Engineer: How does a nanobody grip a surface that mixes exposed hydrophobic side chains with a cluster of charges? That is the problem posed by this site on the DUF3809 domain-containing protein from Deinococcus. Both chains are numbered sequentially, with no antibody numbering scheme.

The target sequence is: MILEAQQSFSLTHPHGQAAALAFVRDPSLALSRVRFLRGLAGNAEGVRGELIVPVPVLGEVDLPFFSLLQVTPDGATLTPQLISGERAWVEVSGTASADSTGLISFHFHFVAHLATPEAEGWGGAAFEKMVRAAAGRTLERVARELPQGIGAAVAAETAQ

The starting nanobody is: EVQLVESGGGLVQTGDSLRLSCAASGSISGVLGLAWFRQAPGKQRELVARVIIAGVTDYADFAKVRFTISRDTAKQTVYLQMSSLRPEDTAVYYCAVFSRRGDYWGQGTQVTVSS

Predicted complex (target, then binder):
């Protein structure tokens, strides 16, 4: 099954456009304070890690992702790559653009891929429908934490 | 490779309670679901209880009131609490873990309920 969530928001980098551009072009730094992301590793080519979802009884469920970084004239984009050999994983797409004042406009798109229980002998269509509804709400909740996490990363960089 | 080992089975009387345990030998990365199944002699394996990635818990009709699935993540242990046991609950009980990379099954533990 496939589940989607989107999050758009803005924030201002207090040190102006050049600092804002450097910030968004380093996604392992920009995402470093987002609580639902773990194991971030990045370089000039892209960023990989795991999206972490707390689930009752199961504990923490981890969804791997890998996104390529493209530098644009006014910011950066993240383009997701396929994760082969995984029954559950997430696409992380993103755009960030900074204006002359250091105002950054972000748009993120998450696409979670989950193996169905029926494919693994675990249930039928009614069960899959319940899973889709509950997992969709969880992904949306997690996506809403992005502005606070990225804002915390800006604050941490500017305090140094 | 992670191994699952069930325990807590045995011979009990009608009306008794049992708690089955399922221990994993290590961390299972990407746990998507947990389940208990049972198989009586000459019958197909049937679902008892399951929990999946969204936190949805589901029970077979015969288990809905009497059985509870749970997990202690610190101990890497899955439980099935069974109460008000009946002779028709006699079976081998298996735990299963559904993960990103595949399924893990235990070897089973025998539960025998006498009248």
């Amino acid at each position: 099954m496939i589940l989607e969530a989107q999050q758009s928001f803005s924030l201002t980098h207090p040190h102006g456009q050049a600092a804002a551009l450097a910030f968004v072009r380093d996604p392992s730094l920009a995402l470093s304070r987002v609580r639902f992301l773990r194991g971030l590793a990045g370089n000039a080519e892209g960023v990989r890690g795991e999206l972490i979802v707390p689930v009752p009884v199961l504990g923490e469920v981890d969804l791997p992702f890998f996104s390529l970084l493209q530098v644009t004239p006014d910011g950066a984009t993240l383009t997701p790559q396929l994760i082969s050999g995984e029954r559950a994983w997430v696409e992380v797409s993103g755009t960030a653009s900074a204006d002359s004042t250091g105002l950054i406009s972000f748009h993120f798109h998450f696409v979670a891929h989950l193996a169905t229980p029926e494919a693994e002998g675990w249930g039928g269509a009614a069960f899959e429908k319940m899973v889709r509804a509950a997992a969709g709400r969880t992904l949306e909740r997690v996506a809403r934490e992005l502005p606070q996490g990225i804002g915390a990363a800006v604050a941490a960089e500017t305090a140094q | 490779e992670v191994q699952l080992v069930e325990s807590g089975g045995g011979l009990v009387q009608t009306g008794d309670s049992l708690r089955l345990s399922c221990a994993a030998s290590g961390s299972i990365s990407g746990v998507l679901g947990l389940a208990w199944f049972r198989q009586a002699p000459g019958k197909q394996r049937e679902l008892v209880a399951r929990v999946i990635i969204a936190g949805v818990t589901d029970y077979a009709d015969f288990a809905k009131v009497r059985f509870t699935i749970s997990r202690d993540t610190a101990k890497q242990t899955v439980y099935l609490q069974m109460s008000s046991l009946r002779p028709e609950d006699t079976a081998v009980y298996y735990c299963a873990v559904f993960s990103r990379r595949g399924d893990y099954w235990g070897q089973g533990t025998q539960v025998t309920v006498s009248s």

Analyst: The binder's CDR2 lies against a hydrophobic patch that includes target V57, L58, W122, F127 and V131, while its CDR3 meets the charges of target D62, E86 and R87. All structures and outcomes here come from a structure prediction model, and real binding may differ.

Engineer: What does I52F/T57I do to the starting design?

Analyst: It gives a predicted gain and becomes the incumbent. Binder F52 keeps the isoleucine's contacts with target F127 and V131 and also reaches T116 and W122. Binder I57 grazes target V57, where threonine had no steady contact, though binder R101 stops packing against target E86. Added hydrophobic contact may explain the gain, but neither edit is tested alone.

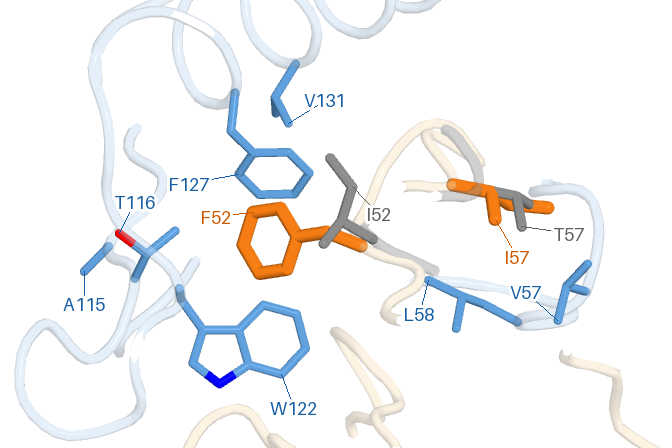
I52F/T57I near target V57, W122, F127 and V131, with old side chains gray, new ones orange and target residues blue. In every panel, a dashed line is a polar contact in that particular model; only those that persist from model to model count as bonds in the text.

Engineer: And G30M/V51I on top of that?

Analyst: A large predicted loss, with no reliable placement on the target. In the incumbent, CDR1's G30 just brushes target D62, and V51 rests against target V57 and L58. Both edits add bulk, so crowding is plausible, though it could arise at either position.

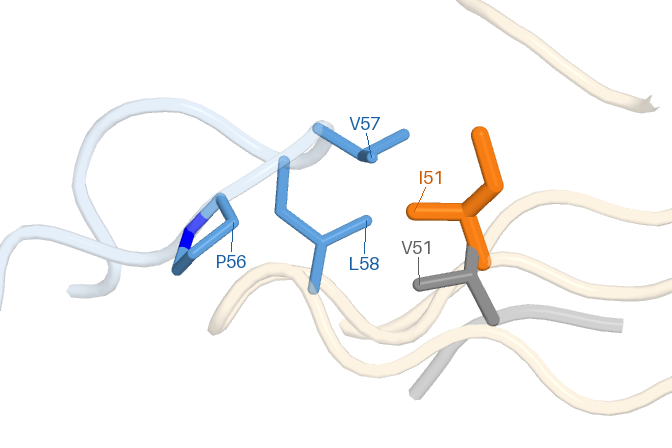
V51I overlaid on the earlier design's pose, beside target P56, V57 and L58.

Engineer: How does F52L/D103E compare?

Analyst: Predicted binding is essentially unchanged, so the incumbent stays. Binder L52 still meets target W122, F127 and V131, exchanging T116 for P117. In CDR3, E103 gives up the aspartate's salt bridge to target R87 but escapes the like charge of E120 and hydrogen bonds to the backbone of E118 and A119. Binder S99 also loses its hydrogen bond to target R87. These trades may roughly cancel.

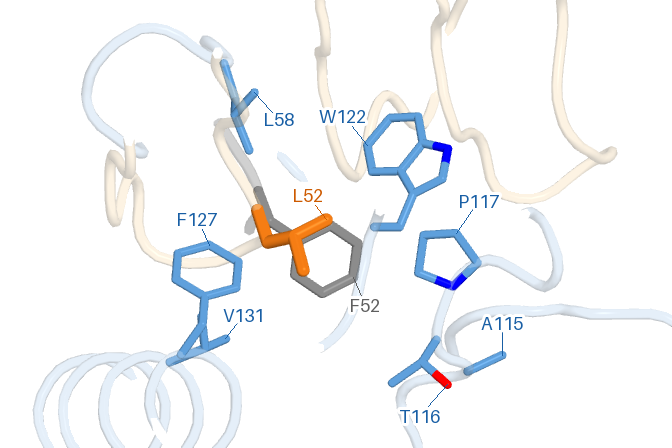
F52L among target P117, W122, F127 and V131.

Engineer: What about V51F/G55V?

Analyst: That mutant is predicted to impair binding. Binder F51 retains target V57 but loses L58, so the bigger side chain reaches less of the patch. Binder G55 lightly touches target V55 and P56, whereas valine there makes no lasting contact. The ring may fit poorly, or the loop may need glycine's flexibility.

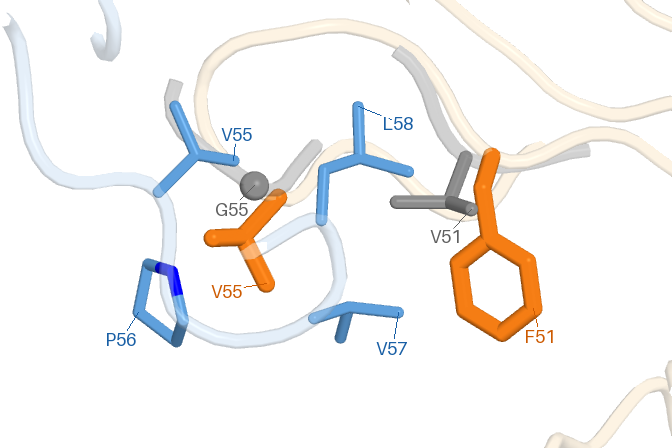
V51F/G55V beside target V55, P56, V57 and L58.

Engineer: How does F52S/S99T fare?

Analyst: It is predicted to improve binding, and it takes over as incumbent, carrying I57 along. Binder S52 keeps target F127 and V131 while releasing T116 and W122, and T99 preserves the backbone hydrogen bond to target R87. Elsewhere, binder L47 replaces A35 and F98 against target W122, F98 also leaves R87, and binder I57 settles against target V57. A smaller residue may let the interface reseat, but the threonine could contribute too. Evidently position 52 can do without a ring.

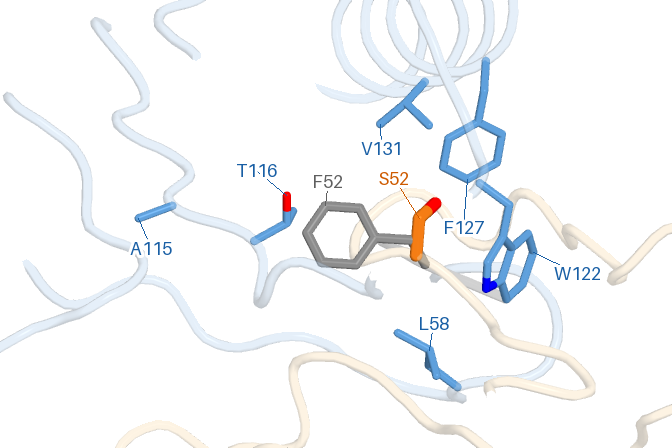
F52S near target T116, W122, F127 and V131.

Engineer: From this incumbent, what happens with G55Y/R100F?

Analyst: The predicted loss is severe, and no dependable complex emerges. Binder R100 forms salt bridges with target E50, D62 and E86, which phenylalanine cannot do. Tyrosine also puts a ring where binder G55 skims target V55, P56 and V57. Leaving an acidic cluster unpartnered looks costly, although the other glycine replacement also comes with a loss.

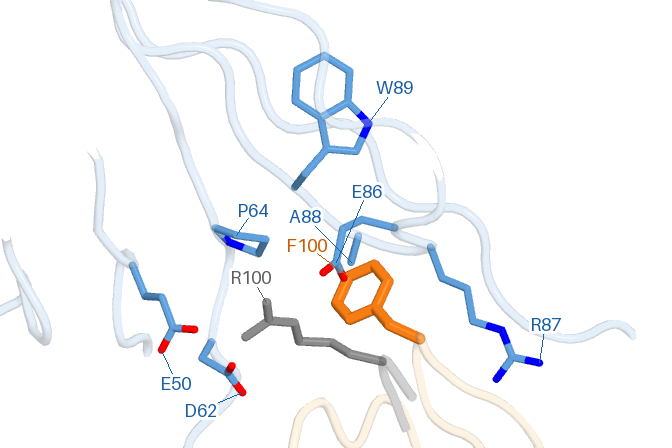
R100F overlaid on the earlier design's pose, facing target E50, D62, P64 and E86.

Engineer: And L32N/I53G?

Analyst: Predicted binding falls sharply, leaving the pose uncertain. In the incumbent, CDR1's L32 lies against target R87 and A88, and CDR2's I53 against target V61 and L114. One edit makes a hydrophobic side chain polar and the other removes one, so both probably sacrifice packing.

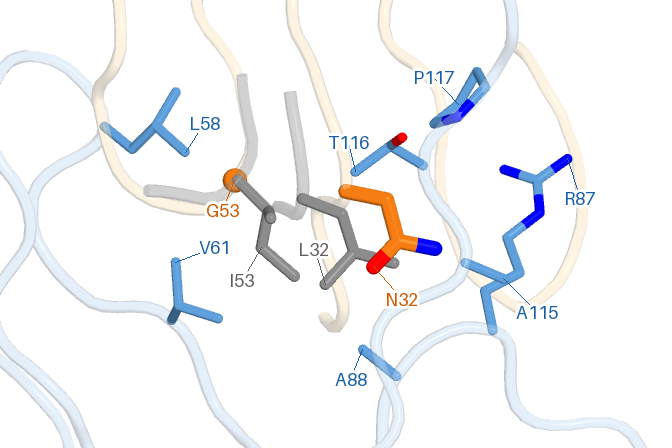
L32N/I53G overlaid on the earlier design's pose, near target L58, V61, R87 and A88.

Engineer: What is the outcome for I53V/D103E?

Analyst: A large predicted loss, without a trustworthy pose. Valine shortens the side chain that meets target V61 and L114, and glutamate lengthens the one paired with target R87. D103E appears earlier with no net penalty, which points toward I53V, but that mutant has a different background and partner edit.

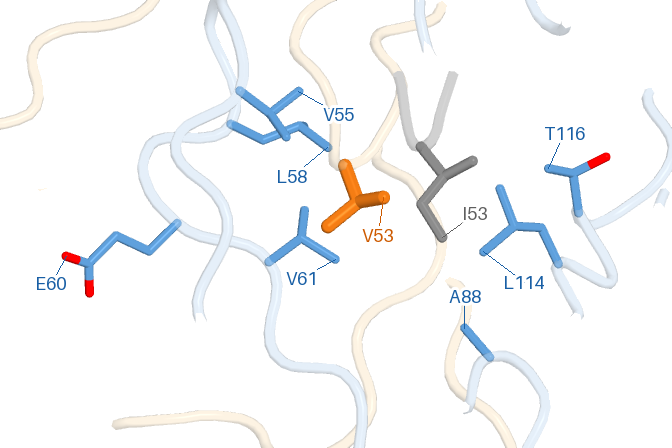
I53V overlaid on the earlier design's pose, near target V61 and L114.

Engineer: Where does V51L/D58M land?

Analyst: Far below the incumbent in predicted binding, with no settled pose. Leucine changes the shape presented to target V57 and L58. Binder D58 lies against target W122 and F127, and methionine might seem a natural partner for those rings. Either the aspartate matters in a way its contacts don't reveal, or position 51 rejects leucine, or both.

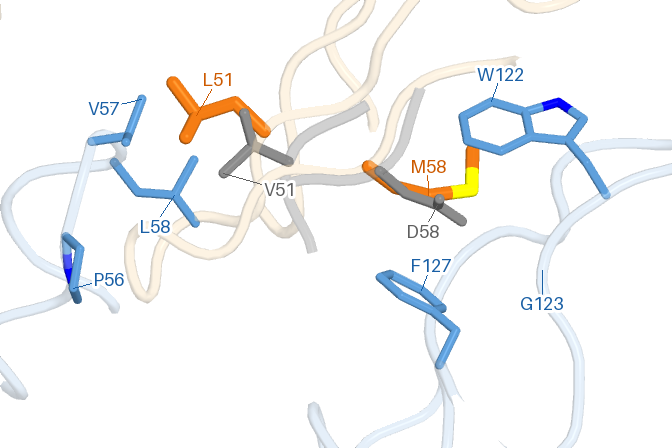
V51L/D58M overlaid on the earlier design's pose, near target V57, L58, W122 and F127.

Engineer: What comes of V51A/S52Y?

Analyst: A predicted loss. Binder Y52 adds packing with target P117 and W122 and a hydrogen bond to the A115 backbone. However, binder A51 loses target L58, binder L47 leaves target W122, and binder D58 leaves target F127. New contacts elsewhere in the binder don't rescue it. Losing target L58 is a feature shared with the V51F mutant, suggesting that valine's fit matters.

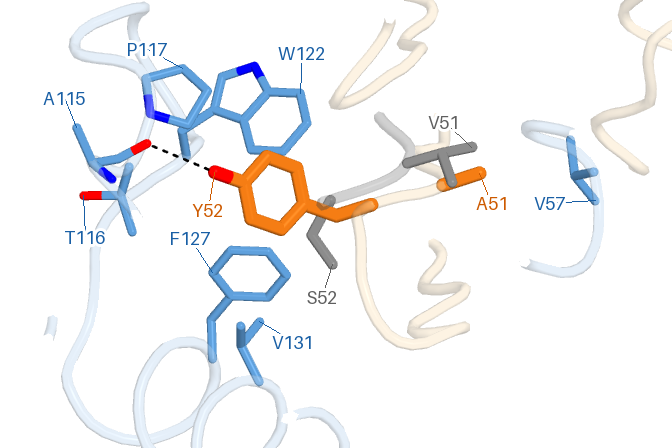
V51A/S52Y near target V57, A115, P117, W122 and F127.

Engineer: And I53G/A54S?

Analyst: It is predicted to impair binding greatly. Binder S54 keeps the alanine's contacts with target A134 and A135 and adds a hydrogen bond to the V131 backbone. But G53 loses target L114 and only brushes V55, L58 and V61. Every mutant that shrinks I53 does badly, so lost hydrophobic filling is the likelier cause.

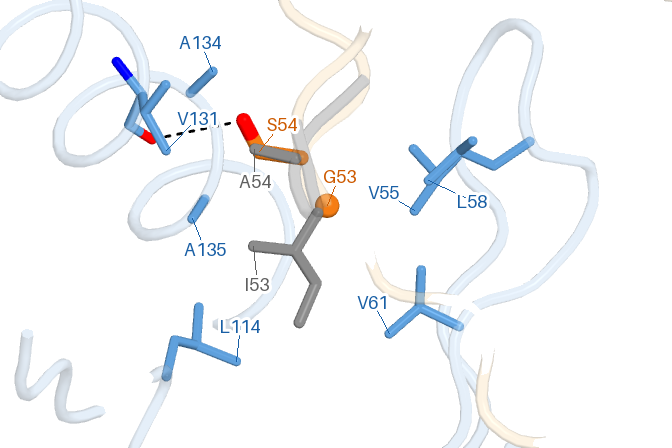
I53G/A54S near target V61, L114, V131, A134 and A135.

Engineer: What does G30S/L32R do in CDR1?

Analyst: It brings a steep predicted loss, and the model cannot place the binder with confidence. Arginine replaces a leucine lying against target R87 and A88, which could put like charges together. Serine may also constrain the loop where G30 passes target D62.

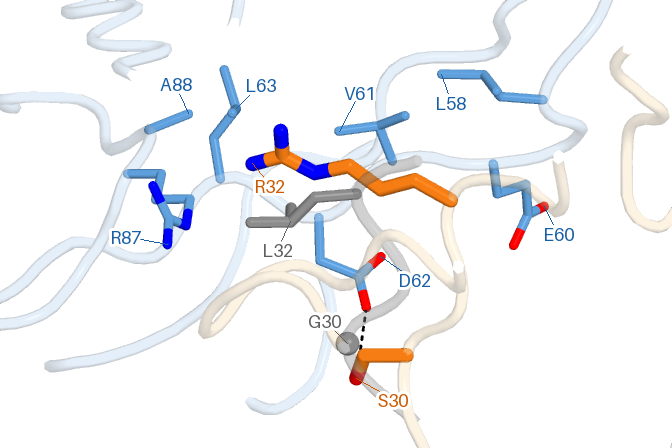
G30S/L32R near target V61, D62, R87 and A88.

Engineer: How about L34R/D103Q?

Analyst: Binding is predicted to suffer badly, and no convincing pose remains. Binder L34 in CDR1 rests on target L58, a poor neighbor for a charge, and glutamine cannot make the salt bridge to target R87. Since the F52L/D103E mutant loses that bridge at no net cost, L34R is somewhat more suspect.

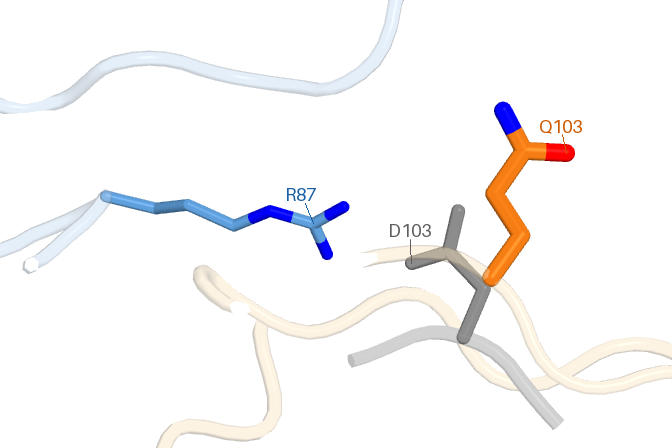
D103Q overlaid on the earlier design's pose, beside target R87.

Engineer: What happens with L32P/T99I?

Analyst: The result is a large predicted loss, with the pose unresolved. Proline restricts the CDR1 backbone and removes the leucine's reach toward target R87 and A88. Binder T99 bonds to target R87 through the backbone, so isoleucine could in principle keep that bond, though its bulk might disturb the loop.

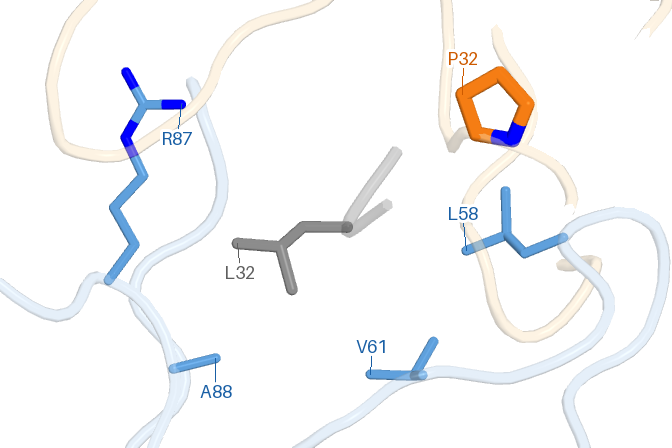
L32P overlaid on the earlier design's pose, near target R87 and A88.

Engineer: And L34V/D58A?

Analyst: This pair is predicted to impair binding severely and yields no reliable pose. Both side chains get shorter, potentially withdrawing from target L58 at position 34 and from target W122 and F127 at position 58. Their separate effects are unknown.

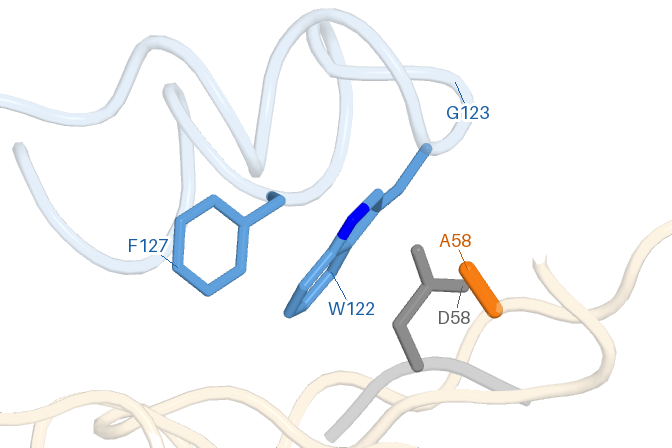
D58A beside target W122, G123 and F127.

Engineer: Which design is best overall?

Analyst: The incumbent carrying I52S/T57I/S99T relative to the start. It represents a large predicted gain, though confidence in its interface is only moderate.

Its sequence is: EVQLVESGGGLVQTGDSLRLSCAASGSISGVLGLAWFRQAPGKQRELVARVSIAGVIDYADFAKVRFTISRDTAKQTVYLQMSSLRPEDTAVYYCAVFTRRGDYWGQGTQVTVSS

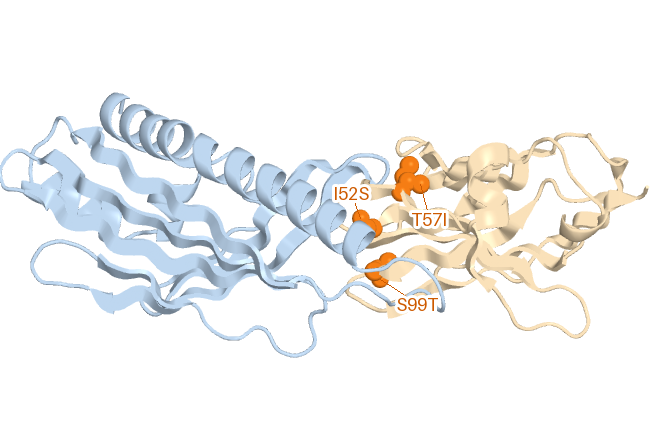
The final complex, with the target pale blue, the binder pale orange and side chains that differ from the start as orange spheres.

Engineer: So what does this target want from a binder?

Analyst: The predictions favor closely fitted aliphatic side chains: binder V51 against target V57 and L58, I53 against target V61 and L114, L32 against target R87 and A88, and L34 against target L58. Binder L47, R50 and D58 surround target W122, while A54 and V56 lie along the helix bearing target F127. Position 52 accepts several sizes, with serine in the best design, alongside I57 and T99. In CDR3, the predictions favor a positive R100 facing the target's acidic cluster and a backbone hydrogen bond from position 99 to target R87, with the D103 salt bridge apparently more negotiable.

They disfavor shrinking I53, resizing V51, putting charge on the CDR1 leucines, and replacing G30, G55, D58 or R100. Because edits come in pairs, each of these warnings is an inference, best supported at positions 32, 51 and 53, where losses recur with different partners.